Mutating a nanobody against an HD domain-containing protein

The target was an HD domain-containing protein: MPANIPSLPFEVETELERAIISDLDWLAGANWGEPRPGHPEGTIKSHIAEVLSNVDKYYLDNSYRESLRLIALVHDTFKHQVDESLPRSGENHHAMRARRFAERYLDHETDDAILEIIELHDEAYNSWQRGNRDGRWDKAEERATRLLSRLGDSLPLYLAFYQCDNETGDKDQSNLEWFREFVDSVRKEEK

The starting nanobody, numbered sequentially along its chain, was: QVQLQESGGGLVQAGGSLRLSCAASRSISRANFLNWYRQPPGMQRELVATIALNDYANYADSVKGRFTISRDRARNTVYLQMNSLKPEDTGVYYCNAIVYSVNKKDPDDYWGQGTQVTVSS

In silico complex, binder last:
């Protein structure tokens, strides 16, 4: 029996959400974190609250709302499990760990979009960084193209989540703006 | 509607083993949790083991290392392998399935009728 319903800076709305926040692995991750540049809110649960606030700001009466809330609860909640002695890739990446956790609750056949977005939530940023940090905009677009191919029909939900996630803390929005422009350019060429 | 039927209970000496089965009348491959509970004589029902949709398993401290929960998706069956049984493991064992949906407020919650396990000293 889950015995610990913590004091959270947000409320849950469904029994599925309640089951997730009652999971001891989730609770450990939600309480993790320290204030720092880009994350003045500090803890993962505080970040989740900011993302959920943006979901209500932009998607209150939208069919995406329930999916966005689930992605928000899980996407960053497993950073505490990353082994700092290993590369942050594959099973050691927090997004993959978050996906594995979500698979306790979500089915591949009916919830694939949510699971994919949890796994891929940093990929647009990682793509932009190939250009912004490395000067390799050709590689940025190549990586973003692979992301679009994998997302398929899930791209609108991905964009919705990326906005809600990126408009938190004191983050710069250049990466989100770049990705939106890239998506527009690809759709324009496909027509 | 899902019907659950437990089997495999019985009388066993302390130190012995039993394997409980719970057969479902319909697919439970999408069940978020499949649980075994037990009710010892004169006591409240308590969670013993749980297996999540992705086969992640969790156990009550009193049974860790002795009990193993598993499932066979093709047969719509969940199992509880109980080893190194003790008299305090005596009770009625219940199978339970919980099914959540992203878009539904309340889960579906299904229970079996129970099977008696008696561990003699």
């Amino acid at each position: 029996m889950p015995a610990n319903i913590p004091s959270l800076p947000f409320e849950v709305e469904t029994e599925l959400e309640r089951a997730i926040i009652s999971d001891l692995d989730w609770l450990a991750g939600a309480n993790w974190g320290e204030p720092r540049p880009g994350h003045p809110e500090g803890t993962i649960k505080s970040h989740i609250a900011e993302v959920l606030s943006n979901v209500d700001k932009y998607y209150l009466d939208n069919s995406y709302r329930e999916s966005l809330r689930l992605i928000a609860l899980v996407h960053d909640t497993f950073k505490h499990q990353v082994d700092e002695s290993l590369p942050r890739s594959g099973e050691n990446h927090h997004a993959m760990r978050a996906r594995r956790f979500a698979e306790r609750y979500l089915d591949h056949e009916t919830d694939d979009a949510i699971l994919e977005i949890i796994e891929l939530h940093d990929e647009a940023y990682n793509s932009w960084q190939r250009g912004n940090r490395d000067g390799r905009w050709d590689k940025a677009e190549e990586r973003a193209t692979r992301l679009l191919s994998r997302l398929g029909d899930s791209l609108p939900l991905y964009l919705a989540f990326y906005q809600c996630d990126n408009e938190t803390g004191d983050k710069d929005q250049s990466n989100l703006e770049w990705f939106r422009e890239f998506v527009d350019s690809v759709r324009k060429e496909e027509k | 509607q899902v019907q659950l039927q437990e089997s495999g209970g019985g009388l066993v000496q302390a130190g012995g083993s039993l394997r409980l089965s719970c057969a479902a009348s319909r697919s439970i491959s999408r069940a978020n949790f499949l649980n075994w509970y037990r009710q010892p004589p004169g006591m409240q029902r308590e969670l013993v083991a749980t297996i999540a949709l992705n086969d992640y398993a969790n156990y009550a401290d009193s049974v860790k290392g002795r009990f193993t929960i598993s499932r066979d998706r093709a047969r719509n069956t969940v199992y509880l392998q109980m080893n190194s049984l003790k008299p305090e493991d005596t009770g009625v064992y219940y199978c339970n399935a919980i099914v959540y949906s992203v878009n539904k407020k309340d889960p579906d919650d299904y229970w079996g009728q129970g099977t008696q396990v008696t561990v003699s000293s």

All complexes were modeled, and every binding outcome is a prediction rather than a measurement.

The first variant, F33I in CDR1 with L53A in CDR2, scored far below the starting design, our initial baseline. Phe33 had rested on target Tyr105, while Leu53 lay against target Arg104, Leu106 and Asp107 and made a backbone hydrogen bond with Arg104. Trimming the leucine plausibly removed useful packing, but the variant could not be placed reliably, and neither mutation could be singled out.

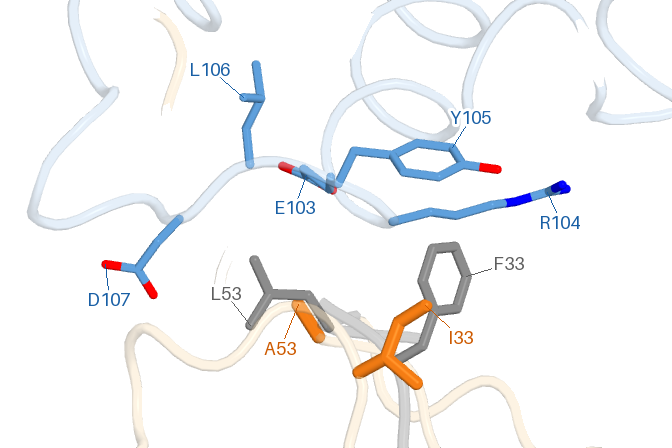
L53A and F33I beside target Arg104, Tyr105 and Leu106, with old side chains gray, new ones orange and target residues blue. Each close-up shows one of several predicted models, with close polar atoms joined by dashes; some don't hold up in repeat predictions, and the text doesn't count them.

F33M with S101W in CDR3 scored above the baseline, and both were kept. Methionine preserved the nonpolar contact with target Tyr105. Ser101 had grazed target Leu16, and the tryptophan found no consistent partner, so the contacts did not explain the gain.

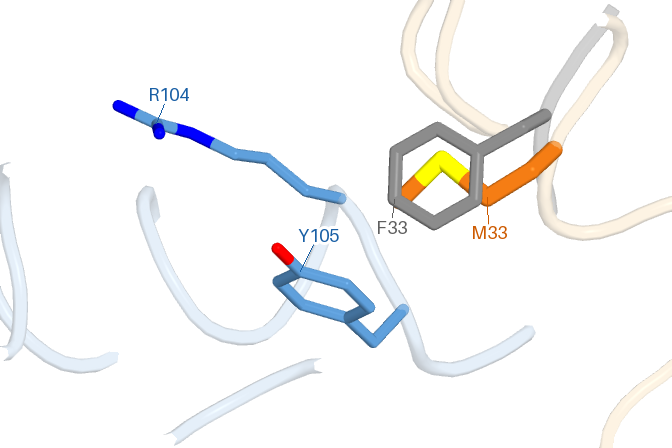
F33M near target Arg104 and Tyr105.

Two CDR2 mutations, A52F and Y56H, scored above that design and joined the baseline. Ala52 had reached only target Arg104, whereas phenylalanine also covered Tyr105. His56 lay against Arg104, as the tyrosine had, and added a hydrogen bond to it. The broader aromatic packing, the polar contact or both may have helped.

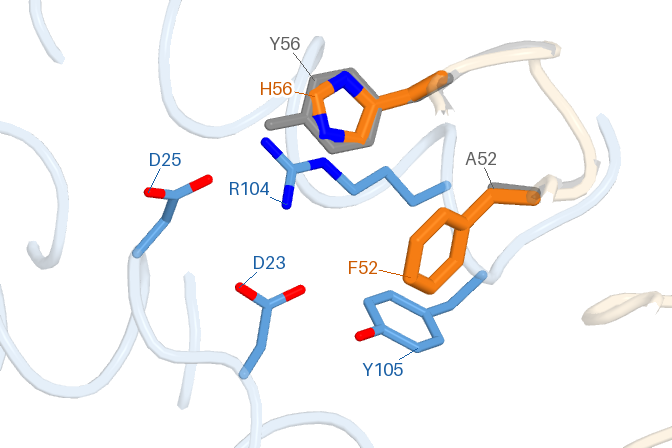
A52F and Y56H with target Asp25, Arg104 and Tyr105.

With R30Y and N32I in CDR1, the next variant scored far below the baseline and had no dependable pose. Arg30 had only brushed target Asp107 and Thr110, but Asn32 had hydrogen-bonded to the backbone of target Tyr105. An isoleucine side chain cannot make that bond, a plausible cause, although the tyrosine may have contributed.

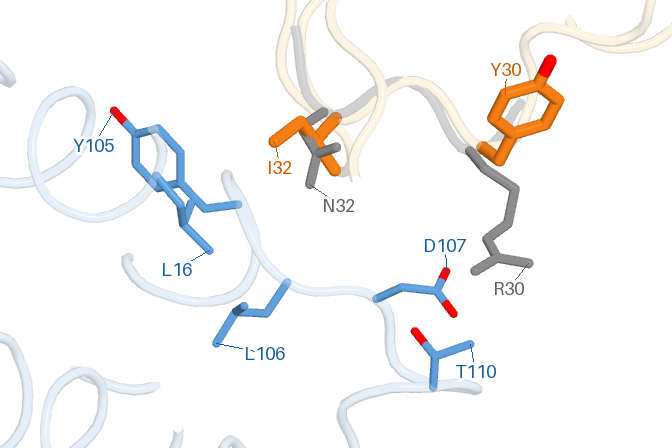
N32I and R30Y, superposed on the baseline pose, near target Tyr105, Asp107 and Thr110.

M33L in CDR1 and Y100L in CDR3 together scored above the baseline and were carried forward. Met33 by then had no stable target contact, and leucine just reached target Tyr105. Leu100 kept the tyrosine's packing against target Glu15 and Leu16 but gave up Ala19. A smaller hydrophobe apparently sufficed on this helix, though the contacts gave no clear reason for the improvement.

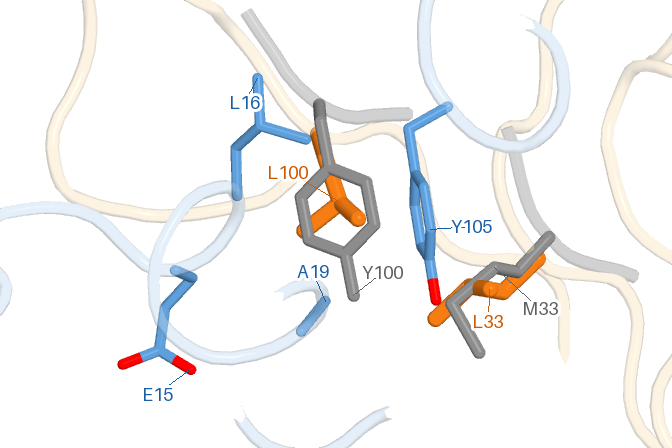
Y100L and M33L with target Glu15, Leu16, Ala19 and Tyr105.

Combining F52Q in CDR2 with W101Y in CDR3 gave a variant that scored below the baseline. Gln52 stayed against target Arg104 but replaced the ring's packing on Tyr105 with a hydrogen bond, and binder Leu53 picked up contact with that tyrosine. Tyr101 skimmed target Leu16, like the tryptophan, and also Thr14. A polar bond may have been a poor substitute for an aromatic face at 52.

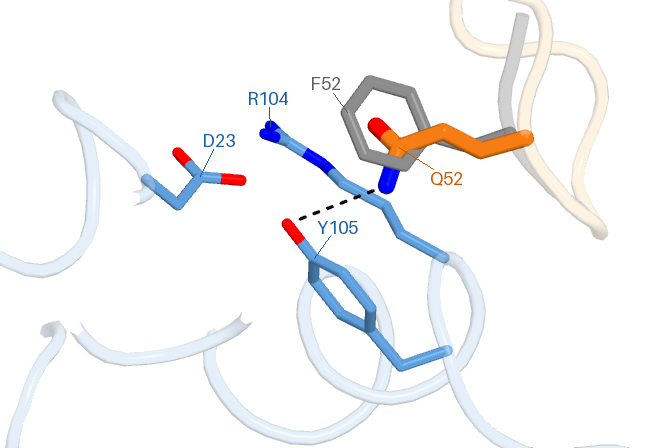
F52Q beside target Asp23, Arg104 and Tyr105.

F52W, paired with V102L in CDR3, scored far below the baseline and yielded no convincing complex. Phe52 had covered target Arg104 and Tyr105, while Val102 nestled against target Glu66, Leu70 and Ile114. Both replacements were still hydrophobic but larger, suggesting that at least one site had little room to spare.

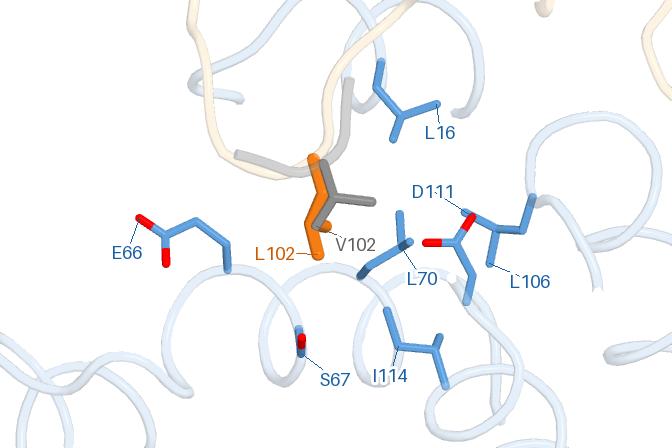
V102L among target Glu66, Leu70 and Ile114.

The variant carrying R30L in CDR1 and H56L in CDR2 scored below the baseline. Arg30 had by now formed a salt bridge with target Asp107, whereas Leu30 made no lasting contact. Leu56 only grazed target Arg104, against which the flat histidine ring had packed. This pair alone could not show which loss mattered.

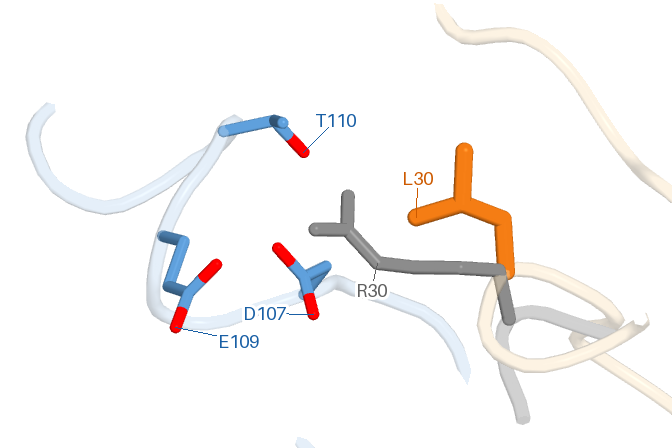
R30L near target Asp107, Glu109 and Thr110.

F52A, restoring the original residue, came with N103S in CDR3 and scored far below the baseline. Alanine retained target Arg104 but lost Tyr105, while serine, like asparagine, scarcely reached target Glu66. The missing ring was therefore the likelier cause.

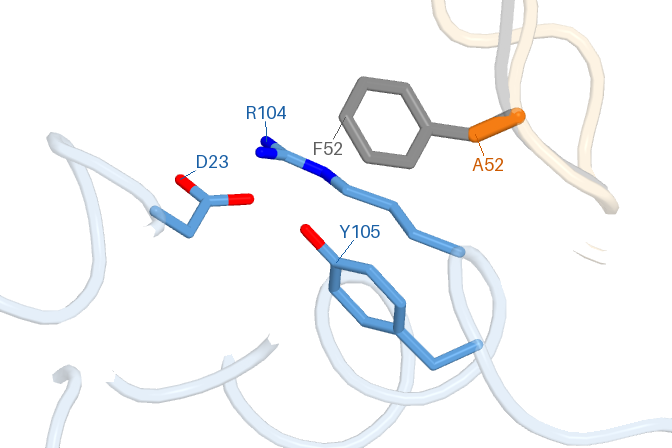
F52A with target Asp23, Arg104 and Tyr105.

R30S in CDR1 with P107A in CDR3 scored above the baseline and replaced it. Ser30 gave up the salt bridge to target Asp107 and found no other steady contact, while Ala107 sat against target Glu15 just as proline had. The contacts did not account for the gain. They did suggest that the salt bridge was dispensable, as exposed ones often are, which shifted suspicion for the earlier loss toward H56L.

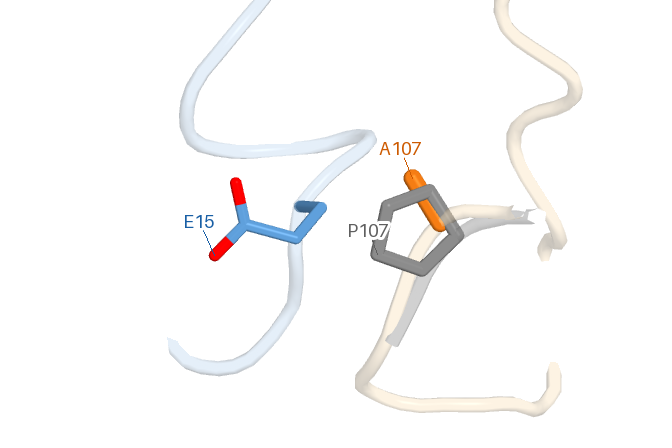
P107A beside target Glu15.

Next came L53F in CDR2 and K105W in CDR3, which scored far below the new baseline. Phe53 retained the backbone hydrogen bond with target Arg104 and the packing on Leu106 and Asp107. Trp105 kept the backbone bond with target Glu15 and added contact with Glu13, and binder Asn54 gained a backbone bond with target Glu103. Nothing in these contacts explained the drop, although the added bulk may have strained the fit.

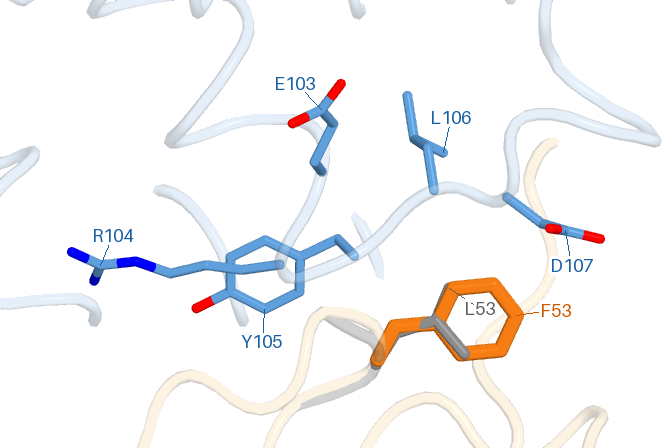
L53F with target Arg104, Leu106 and Asp107.

L53R in CDR2 plus V102T in CDR3 scored far below the baseline. Leu53 had held target Arg104, Leu106 and Asp107, and Val102 target Leu70 and Ile114, but neither replacement stayed in contact. The nanobody shifted, losing interactions from its Asn32 and Asn54, while its Leu47, Asn58 and Lys104 met target Leu24, Asp25 and Leu16, respectively. Burying a charge or hydroxyl against nonpolar side chains is costly, which may explain the move.

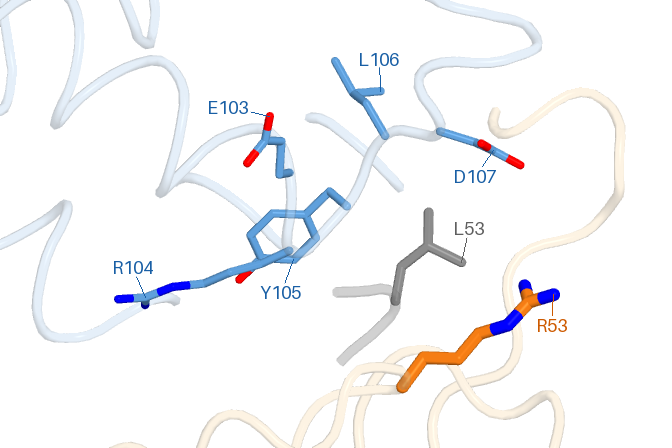
L53R and the target stretch from Glu103 to Asp107.

The adjacent CDR2 mutations F52P and L53Y scored far below the baseline, leaving the pose uncertain. Proline removed the aromatic ring that had covered target Arg104 and Tyr105, and could have distorted the backbone that bonded to Arg104. Tyrosine may also have been too large for the leucine's place beside target Leu106 and Asp107.

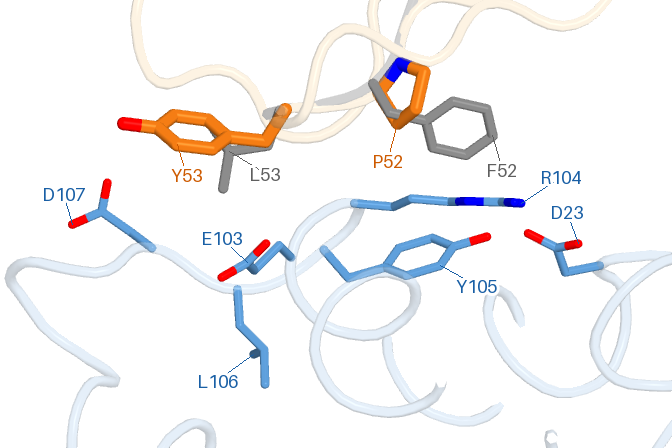
L53Y and F52P, superposed on the baseline pose, near target Arg104, Tyr105 and Leu106.

In CDR3, L100H with A107K scored far below the baseline, with no trustworthy placement. Leu100 had packed against target Glu15 and Leu16, and Ala107 against Glu15. Although lysine might seem a natural partner for glutamate, this patch may prefer compact nonpolar groups at one or both positions.

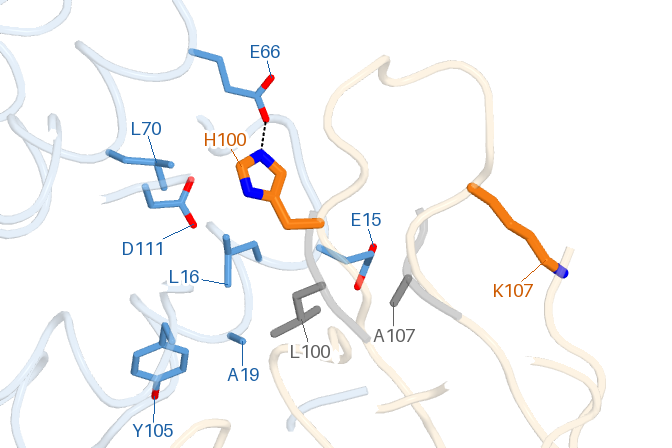
L100H and A107K near target Glu15, Leu16 and Ala19.

W101Y and N103G, both in CDR3, scored about level with the baseline and were not adopted. Before and after, position 101 only brushed target Leu16 and position 103 target Glu66, consistent with tolerant sites at the edge of the interface.

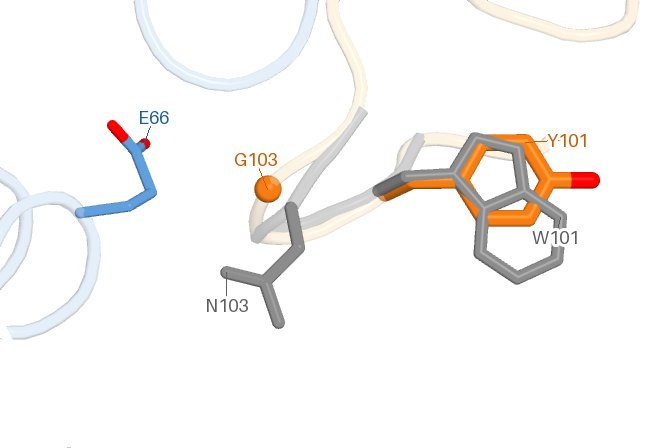
W101Y and N103G with target Glu66.

The best design thus carried R30S, F33L, A52F, Y56H, Y100L, S101W and P107A. It scored far above the start in predicted binding, with a confidently modeled interface.

Its sequence was: QVQLQESGGGLVQAGGSLRLSCAASRSISSANLLNWYRQPPGMQRELVATIFLNDHANYADSVKGRFTISRDRARNTVYLQMNSLKPEDTGVYYCNAIVLWVNKKDADDYWGQGTQVTVSS

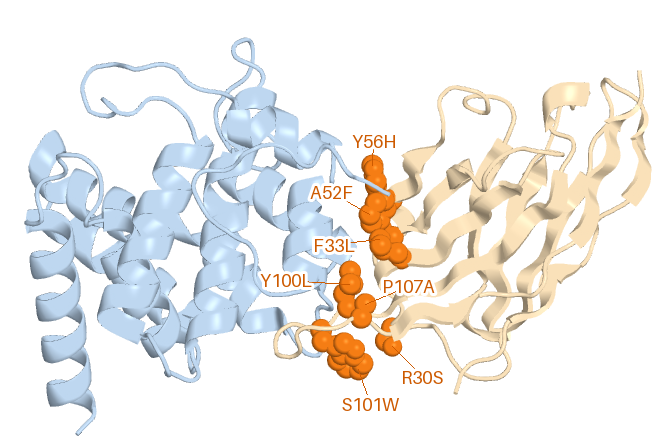
The final complex, with the target pale blue, the nanobody pale orange and side chains that differ from the start as orange spheres.

The predictions favored a binder that held two patches. Along the target's Arg100 to Asp107 stretch, they favored phenylalanine at binder position 52, spanning target Arg104 and Tyr105, leucine at 53, with its backbone bonded to Arg104, and histidine at 56, against the same arginine. Binder Asn32 and Asn54 supplied hydrogen bonds to the target backbone. In CDR3, modest hydrophobes were preferred: Leu100 and Ala107 at the target's Glu15 and Leu16 patch, and Val102 against target Leu70 and Ile114, supported by a backbone bond from binder Lys105 to target Glu15.

Because mutations came in pairs, the preferences at single positions remain inferences. The predictions argued against replacing binder Asn32, Phe52 or Leu53, adding bulk at 102 or 105, and putting polar or charged groups in place of Leu100, Val102 or Ala107. Binder positions 30, 101 and 103 appeared more forgiving.